The target is a VRR-NUC domain-containing protein from Enterococcus raffinosus, possibly a single domain of it.

Target sequence: MQIETRKEGATSGDLRKLLENYGGLCWKVDSDAGVPDRFCGLPGWSFFAEVKKQGEEPRPLQRKQIERLHLLGLDAFSIAGKSGLEEFEQEYLANRFEKKEKTEVRLLDYPD

Starting nanobody, with both chains numbered sequentially rather than by an antibody scheme: EVQLVESGGGLVQAGGSLRLSCVASGILFGIATMAWYRQPPGNERDWVATIKGEVTDYADSVKGRFTVSRDNAKNTLYLQMNSLEPEDTATYYCWDRLRLIWGQGTLVTVSS

This is the structural model for those sequences.
């Protein structure tokens, strides 16, 4: 069965690169259905995250698994598309962590 | 447990004011994009206001009367409600968009 072995779209790679630009990490997690597929870390903060396409809503099982994580005190996010990544960067990263200096094209310059 | 808890609801006369609070707990890093919704008795849950970074946006029915704000140091979202009308009667919920968490709600009743 080839479930979850396919490479995610550009938004999944964009999350990993975004976190690496702030000195963090973003590992793919192979787990039960509906569980967020990324485990992420920044200094002093770890969290689960799922990355969805722009405009895609979380399915009921995904909402349930995120709720279960929160009940256990584990932080978890559902981030949709380019706009979701921009929101996450502005709200959680830009004012709290140092961005690594880059001379390359900005992470979110490309369309989804 | 990662959760949102609303407070500050109650009975108020038309023309009056009320301030709602929504406290996020069980997280090390604060709240970000947050919204207020309300559910009038017997009706669907309606969007009221959103705060994203420094940007606020409001439903037409509450513009000029309601102000959303956030104190990140206290992980608290506020809704200041002025010039209240009987049609503002509803259970008010806060919502964390990226975490997909709803609060339990706080009832506001506006009497004529």
């Amino acid at each position: 069965m080839q479930i979850e072995t396919r490479k995610e779209g550009a938004t999944s790679g964009d999350l990993r690169k975004l976190l690496e630009n702030y000195g963090g990490l973003c590992w793919k997690v192979d787990s039960d259905a509906g569980v967020p597929d990324r485990f992420c870390g920044l200094p002093g903060w770890s969290f689960f995250a799922e990355v969805k396409k722009q405009g895609e809503e979380p399915r009921p099982l995904q909402r349930k698994q995120i709720e279960r994580l929160h009940l256990l005190g584990l932080d978890a996010f559902s981030i949709a598309g380019k706009s979701g990544l921009e929101e996450f960067e502005q709200e959680y990263l830009a004012n709290r962590f140092e961005k690594k200096e880059k001379t390359e094209v900005r992470l979110l310059d490309y369309p989804d | 447990e990662v959760q949102l808890v609303e407070s500050g609801g109650g009975l108020v006369q038309a023309g009056g004011s009320l301030r709602l609070s929504c406290v996020a707990s069980g997280i090390l890093f604060g709240i970000a994009t947050m919204a207020w919704y309300r559910q009038p008795p017997g009706n669907e849950r309606d969007w009221v206001a959103t705060i994203k970074g420094e940007v606020t946006d409001y439903a037409d029915s509450v513009k000029g009367r309601f102000t959303v704000s956030r104190d990140n140091a206290k992980n608290t979202l506020y809704l200041q409600m002025n010039s209240l009308e009987p049609e503002d009667t509803a259970t008010y919920y806060c919502w964390d968009r990226l975490r997909l968490i709803w609060g339990q709600g706080t009832l506001v009743t506006v009497s004529s």

Every structure and binding outcome here is computed, and none is measured.

## Trial 1: R99K

The binder's R99, in CDR3, forms a salt bridge with the target's D75, hydrogen-bonds to Y92 and lies against H70, F77 and Y92. Here R99K is examined, and predicted binding is diminished by it.

Lysine keeps the salt bridge and the contact with F77 and Y92, but loses H70 and the hydrogen bond to Y92. The binder's G53 also loses its backbone hydrogen bond to the target's E91. Charge alone seems insufficient: arginine's flat guanidinium group can both meet aromatic rings and donate hydrogen bonds in several directions. The starting sequence remains the working design.

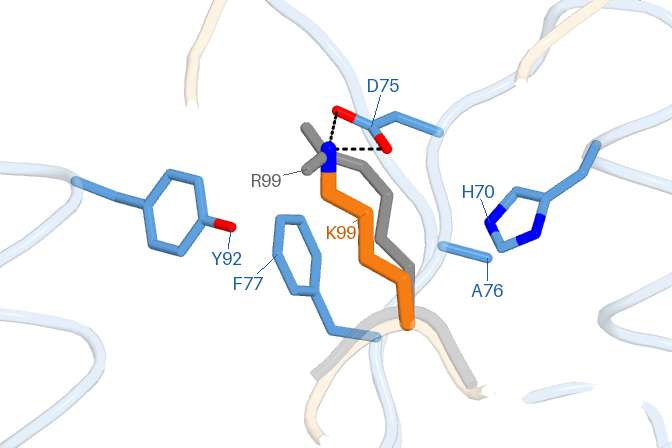
R99K beside the target's H70, D75, F77 and Y92, with the old side chain gray, the new one orange and target residues blue. These views use one predicted model apiece and draw its polar contacts as dashes; the text counts only contacts that most of the models share.

## Trial 2: K52R/L98R

The binder's K52, in CDR2, rests against the target's E87. L98, in CDR3, sits among the target's F77, E87, F88 and Y92 and pairs its backbone with S78. With K52R/L98R in the binder, binding is likely far poorer than for the working design.

No reliable pose emerges. A charge in the largely aromatic surroundings of position 98 is a plausible cause, though the two changes are not separated. Neither is kept.

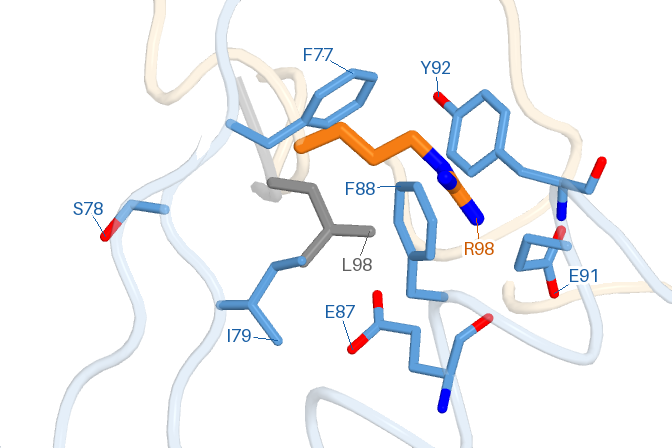
L98R superimposed on the working design's pose, near the target's F77, S78, F88 and Y92.

## Trial 3: K52N/R99N

This trial replaces the binder's K52, beside the target's E87, and R99, the partner of the target's D75. The K52N/R99N variant is predicted to bind much worse and is dropped.

The binder cannot be placed with confidence. Two positive charges leave an acidic surface, and asparagine is probably too short to span arginine's site. Either change could contribute.

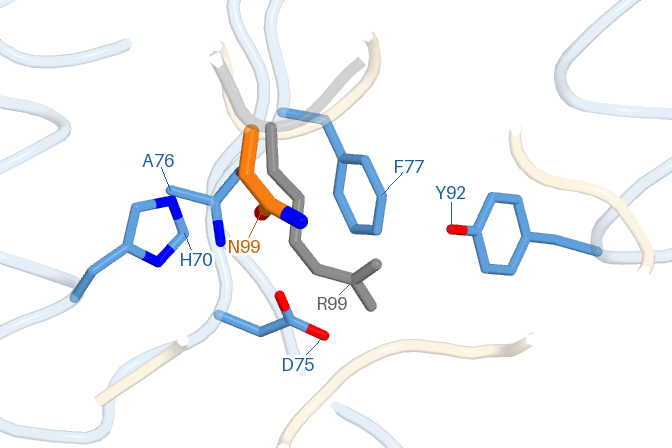
R99N overlaid on the working design's pose, with the target's H70, D75, F77 and Y92.

## Trial 4: F29W

The binder's F29, in CDR1, lies against the target's W45, R96 and F97. With F29W applied, binding is presumably maintained at about the same level.

Tryptophan keeps these neighbours and also reaches the target's G44. The site appears to have room for a larger ring without rewarding it, and F29 stays.

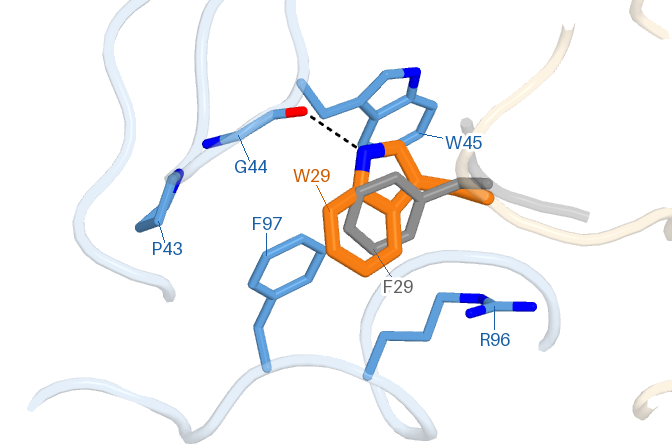
F29W among the target's G44, W45, R96 and F97.

## Trial 5: I31V/L100G

The binder's I31, in CDR1, only grazes the target's Y92 and R96, while L100, in CDR3, covers P58 and S78. Should I31V/L100G be made, recognition of the target is expected to deteriorate sharply.

There is no dependable pose to inspect. Glycine removes a contacting side chain and may loosen CDR3, which seems more disruptive than trimming a marginal isoleucine, but this trial cannot apportion the loss. The pair is discarded.

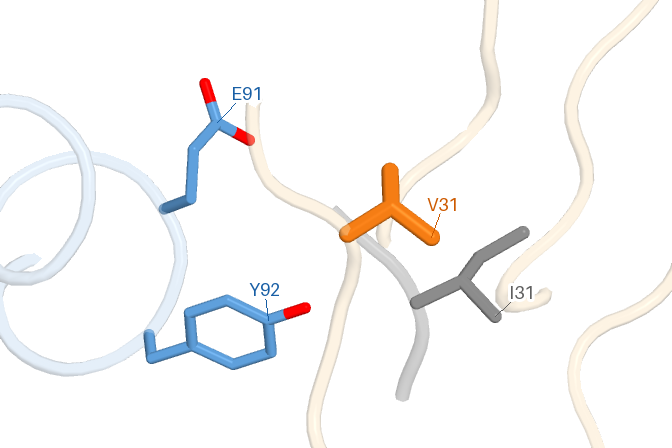
I31V with the target's E91 and Y92.

## Trial 6: L98P/L100D

The binder's L98 occupies the aromatic patch and bonds to the backbone of the target's S78, and L100 meets P58 and S78. L98P/L100D yields a binder predicted to grip the target far less firmly than the working design.

The complex has no convincing arrangement. Proline lacks an amide hydrogen and restricts the backbone, which could upset the pairing with S78. Aspartate, for its part, brings a charge beside the nonpolar ring of P58. Both leucines stay.

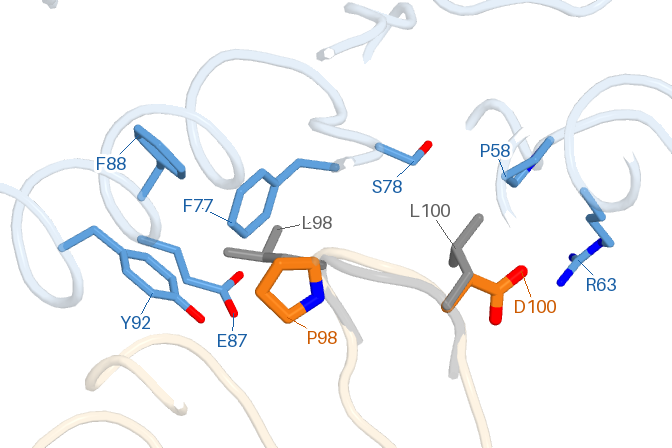
L98P/L100D placed on the working design's pose, near the target's P58, F77, S78, F88 and Y92.

## Trial 7: L100H

The binder's L100 touches the target's P58 and S78. Here L100H is examined on its own, and modelled binding is essentially unaffected.

Histidine stays against P58 and gives up S78. Position 100 therefore seems not to need leucine specifically, and a ring that covers the proline may suffice. With nothing gained, L100 is retained.

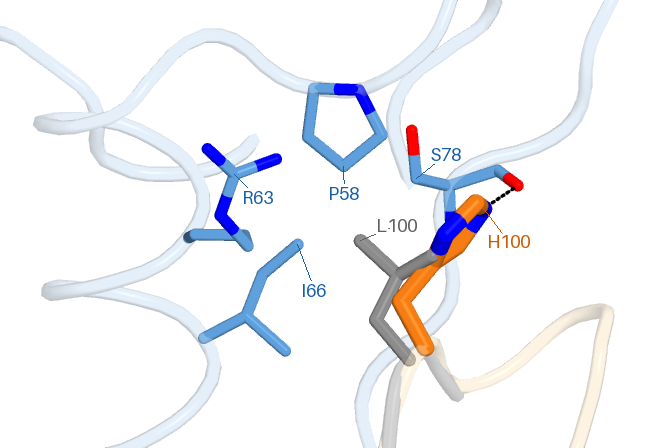
L100H with the target's P58, R63, I66 and S78.

## Trial 8: I31V/T33I

In the binder's CDR1, I31 brushes the target's Y92 and R96, and T33 hydrogen-bonds to E87. With I31V/T33I in the binder, binding is likely better than for the working design.

V31 makes no consistent contact. I33 trades the hydrogen bond for packing against the target's helix at E87 and E91. Nearby, the binder's K52 gains a salt bridge with E87, while L98 loses contact with that residue. The new packing and ion pair may outweigh the losses, but neither change can be credited alone. Both enter the working design. Since valine is acceptable here, L100G looks the likelier culprit in trial 5.

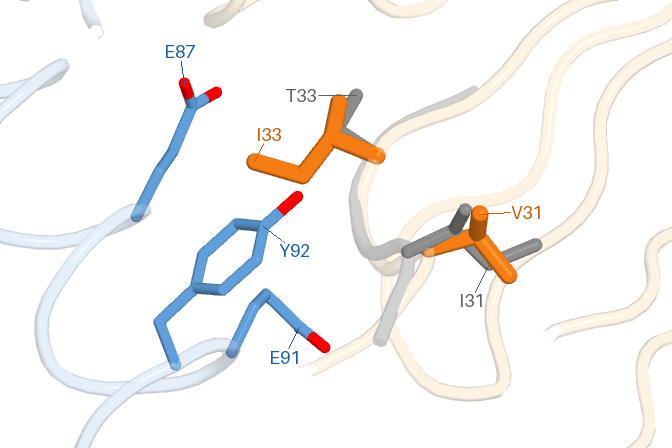
I31V/T33I beside the target's E87, E91 and Y92.

## Trial 9: V31Q

The binder's V31 has no lasting contact with the target. The V31Q variant is predicted to bind far worse and is set aside.

Glutamine only skims the target's Y92 and R96, much as isoleucine did, so the contacts do not explain the loss. Perhaps a branched hydrophobic residue here supports the shape of CDR1.

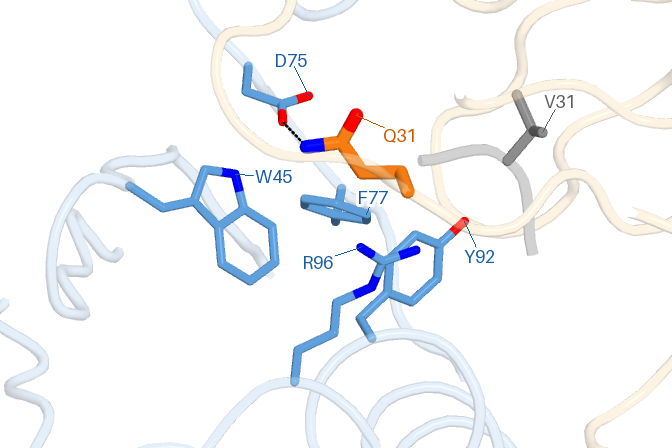
V31Q with the target's W45, F77, Y92 and R96.

## Trial 10: L28Q/F29V/R99M

The binder's L28 lightly touches the target's G44, and F29 leans on W45 and R96. R99 meets H70 and F77, pairs with D75 and hydrogen-bonds to Y92. With L28Q/F29V/R99M applied, binding is presumably much reduced.

No trustworthy pose results. Methionine is long but cannot form the salt bridge, and CDR1 simultaneously loses hydrophobic bulk. Either could account for the result, and none of the changes is kept.

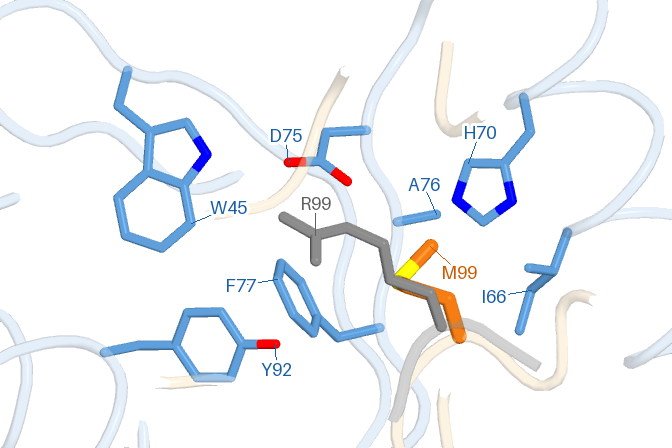
R99M superimposed on the working design's pose, near the target's H70, D75, F77 and Y92.

## Trial 11: I33S

The binder's I33 lies against the target's E87 and E91. Should I33S be made, recognition of the target is expected to improve.

Serine restores a hydrogen bond to E87. The binder's L98 regains contact with E87, and K52 loses its salt bridge, which is evidently dispensable in the prediction. A small hydroxyl residue probably suits the carboxylate better than a hydrocarbon does. Threonine made this bond too, but it was paired with I31, so serine and threonine are not directly compared. The working design now carries V31 and S33.

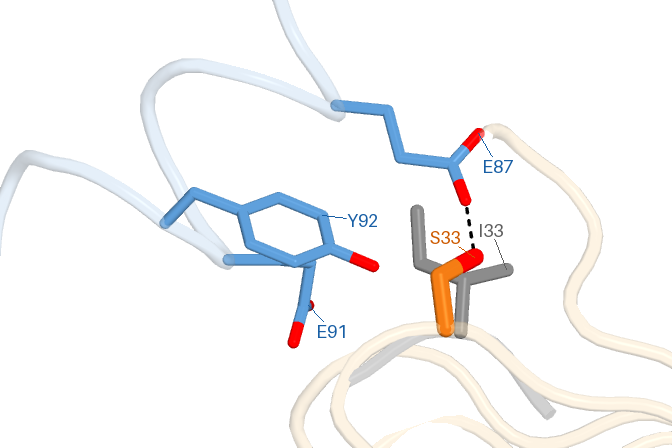
I33S beside the target's E87, E91 and Y92.

## Trial 12: G30S

The binder's G30, in CDR1, makes no regular contact with the target. G30S yields a binder predicted to grip the target less firmly than the working design.

Serine finds no partner either, so contacts offer no explanation. In this version of the loop, glycine may permit a backbone shape that serine disfavors. G30 is kept.

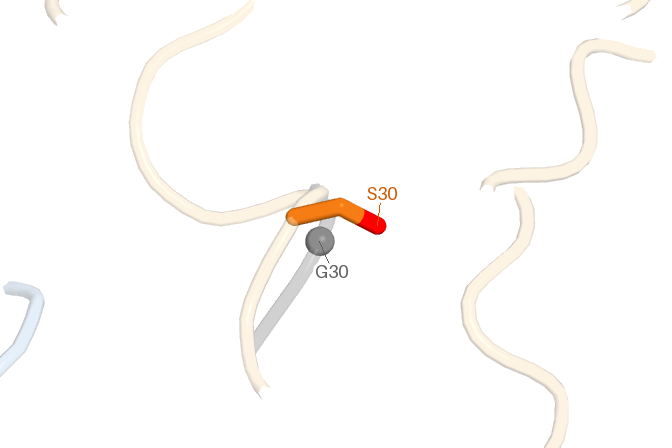
G30S, with no target residue close enough to be drawn.

## Trial 13: L28Y/F29P/R99Y

In the working design, the binder's L28 touches the target's W45, and F29 sits among W45, Y92, R96 and F97. R99 lies along H70 and F77 and pairs with D75. Here L28Y/F29P/R99Y is examined, and predicted binding is greatly diminished.

The binder's placement is unresolved. Tyrosine cannot supply a charge for D75, and proline both removes an aromatic ring and constrains CDR1. The individual effects are unknown, and the working design stands.

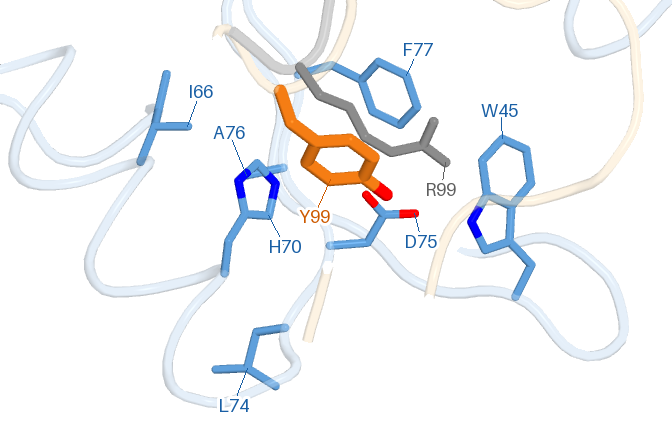
R99Y overlaid on the working design's pose, with the target's I66, H70, D75 and F77.

## Trial 14: L28I

The binder's L28 rests on the target's W45. With L28I in the binder, binding is likely poorer than for the working design.

Isoleucine holds no stable contact. The binder's F29 also loses the target's Y92, although S33 settles against E87. Branching nearer the backbone may fit this loop conformation less well. The change is not adopted.

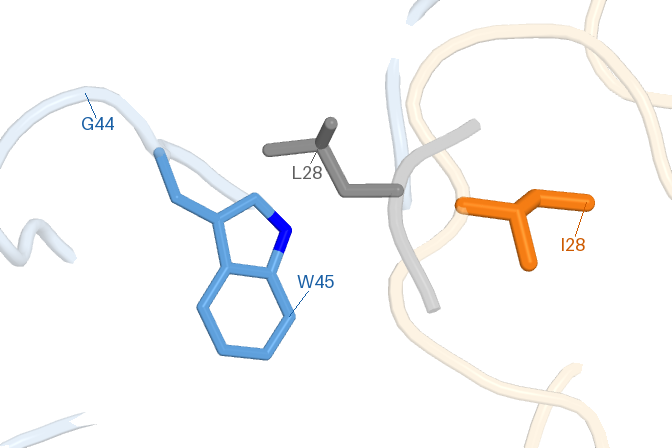
L28I near the target's G44 and W45.

## Trial 15: I27E/L28I/G30S

In CDR1, the binder's I27 lies against the target's D75, L28 touches W45, and G30 has no steady partner. The I27E/L28I/G30S variant is predicted to bind better and becomes the working design.

E27 leaves D75 and only grazes the target's R96. I28 now nestles against W45, Y92 and R96. S30 lies along E91 and Y92, hydrogen-bonding to E91 and, through the backbone, to Y92. The binder's F29 gains a backbone hydrogen bond to R96, while R99 gains one to H70 and recovers its bond to Y92. In exchange, the framework residues E1 and V2 lose their hold on the target's L71 and H70, respectively.

L28I and G30S are each unfavorable alone, so the gain probably reflects a repositioning of the whole loop. Glutamate might prompt this by avoiding the like charge of D75, but I27E is not tested separately.

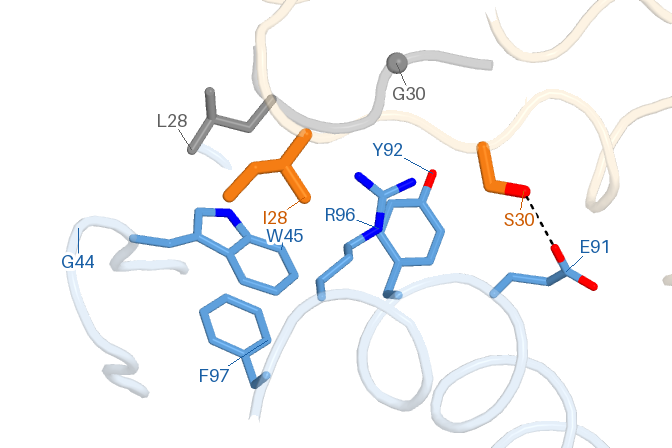
L28I and G30S with the target's W45, E91, Y92, R96 and F97.

## Trial 16: L98F

The binder's L98 fits against the target's F77, F88 and Y92, with its backbone bonded to S78. With L98F applied, binding is presumably reduced.

Phenylalanine preserves all of this and also reaches the target's I79 and E87, but the binder's R99 no longer lies against Y92. The larger ring may crowd the site at its neighbour's expense. L98 stays.

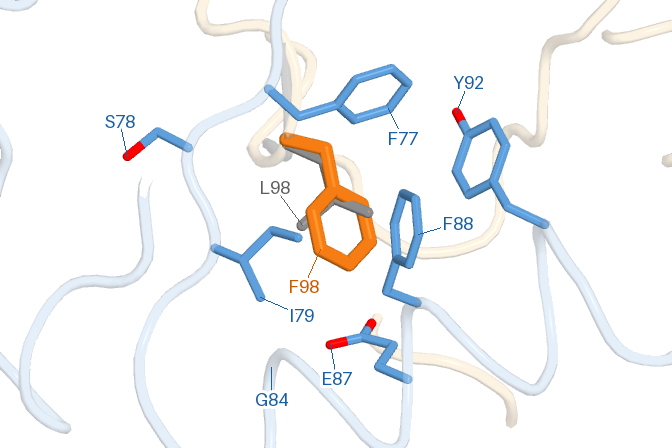
L98F among the target's F77, S78, I79, E87, F88 and Y92.

## Trial 17: G53S/R99N/L100R

The binder's G53, in CDR2, is at the fringe of the target's E91. R99 engages H70, D75, F77 and Y92, and L100 covers P58 and S78. Should G53S/R99N/L100R be made, recognition of the target is expected to deteriorate severely.

No credible pose is found. Losing R99 is a likely contributor, and an arginine one position along does not compensate in this combination. The other two changes may also do harm. All three are discarded.

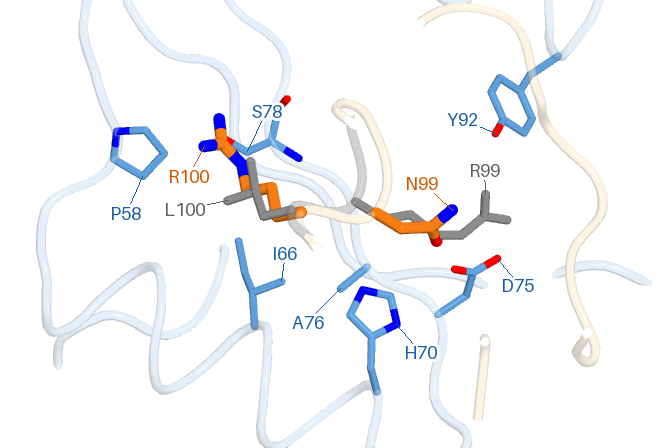
R99N/L100R placed on the working design's pose, near the target's P58, H70, D75, S78 and Y92.

## What the predictions favor

The best design comes from trial 15 and differs from the start by I27E/L28I/G30S/I31V/T33S. It is predicted to bind far better than the start, with a confidently modelled interface.

Final sequence: EVQLVESGGGLVQAGGSLRLSCVASGEIFSVASMAWYRQPPGNERDWVATIKGEVTDYADSVKGRFTVSRDNAKNTLYLQMNSLEPEDTATYYCWDRLRLIWGQGTLVTVSS

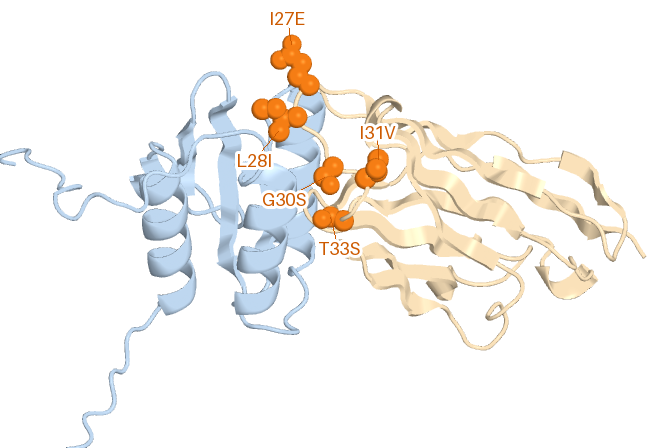
The whole final complex, with the target pale blue, the binder pale orange and side chains that differ from the start as orange spheres.

The predictions favor keeping the CDR3 core. At binder position 98, leucine fits the target's F77, F88 and Y92 while its backbone pairs with the strand at S78. At 99, arginine combines a salt bridge to the target's D75 with contacts to H70, F77 and Y92, and even lysine falls short. Position 100 accepts leucine or histidine over the target's P58. The binder's R97 pairs with E87 and its I101 rests on H70, though neither is varied.

The gains all come from CDR1. The target's acidic helix face suits small hydroxyl residues, with the binder's S33 bonding to E87 and S30 to E91. The target's W45, Y92 and R96 take a hydrophobic side chain, supplied by I28. I28 and S30 are favored only as a set with E27. Position 31 does well with valine despite making no steady contact, and a larger ring at 29 brings no gain in the earlier loop.

The predictions argue against replacing R99, enlarging L98 to phenylalanine or putting glutamine at 31. Arginine or proline at 98 and glycine, aspartate or arginine at 100 are also best avoided, although that evidence comes only from combined changes.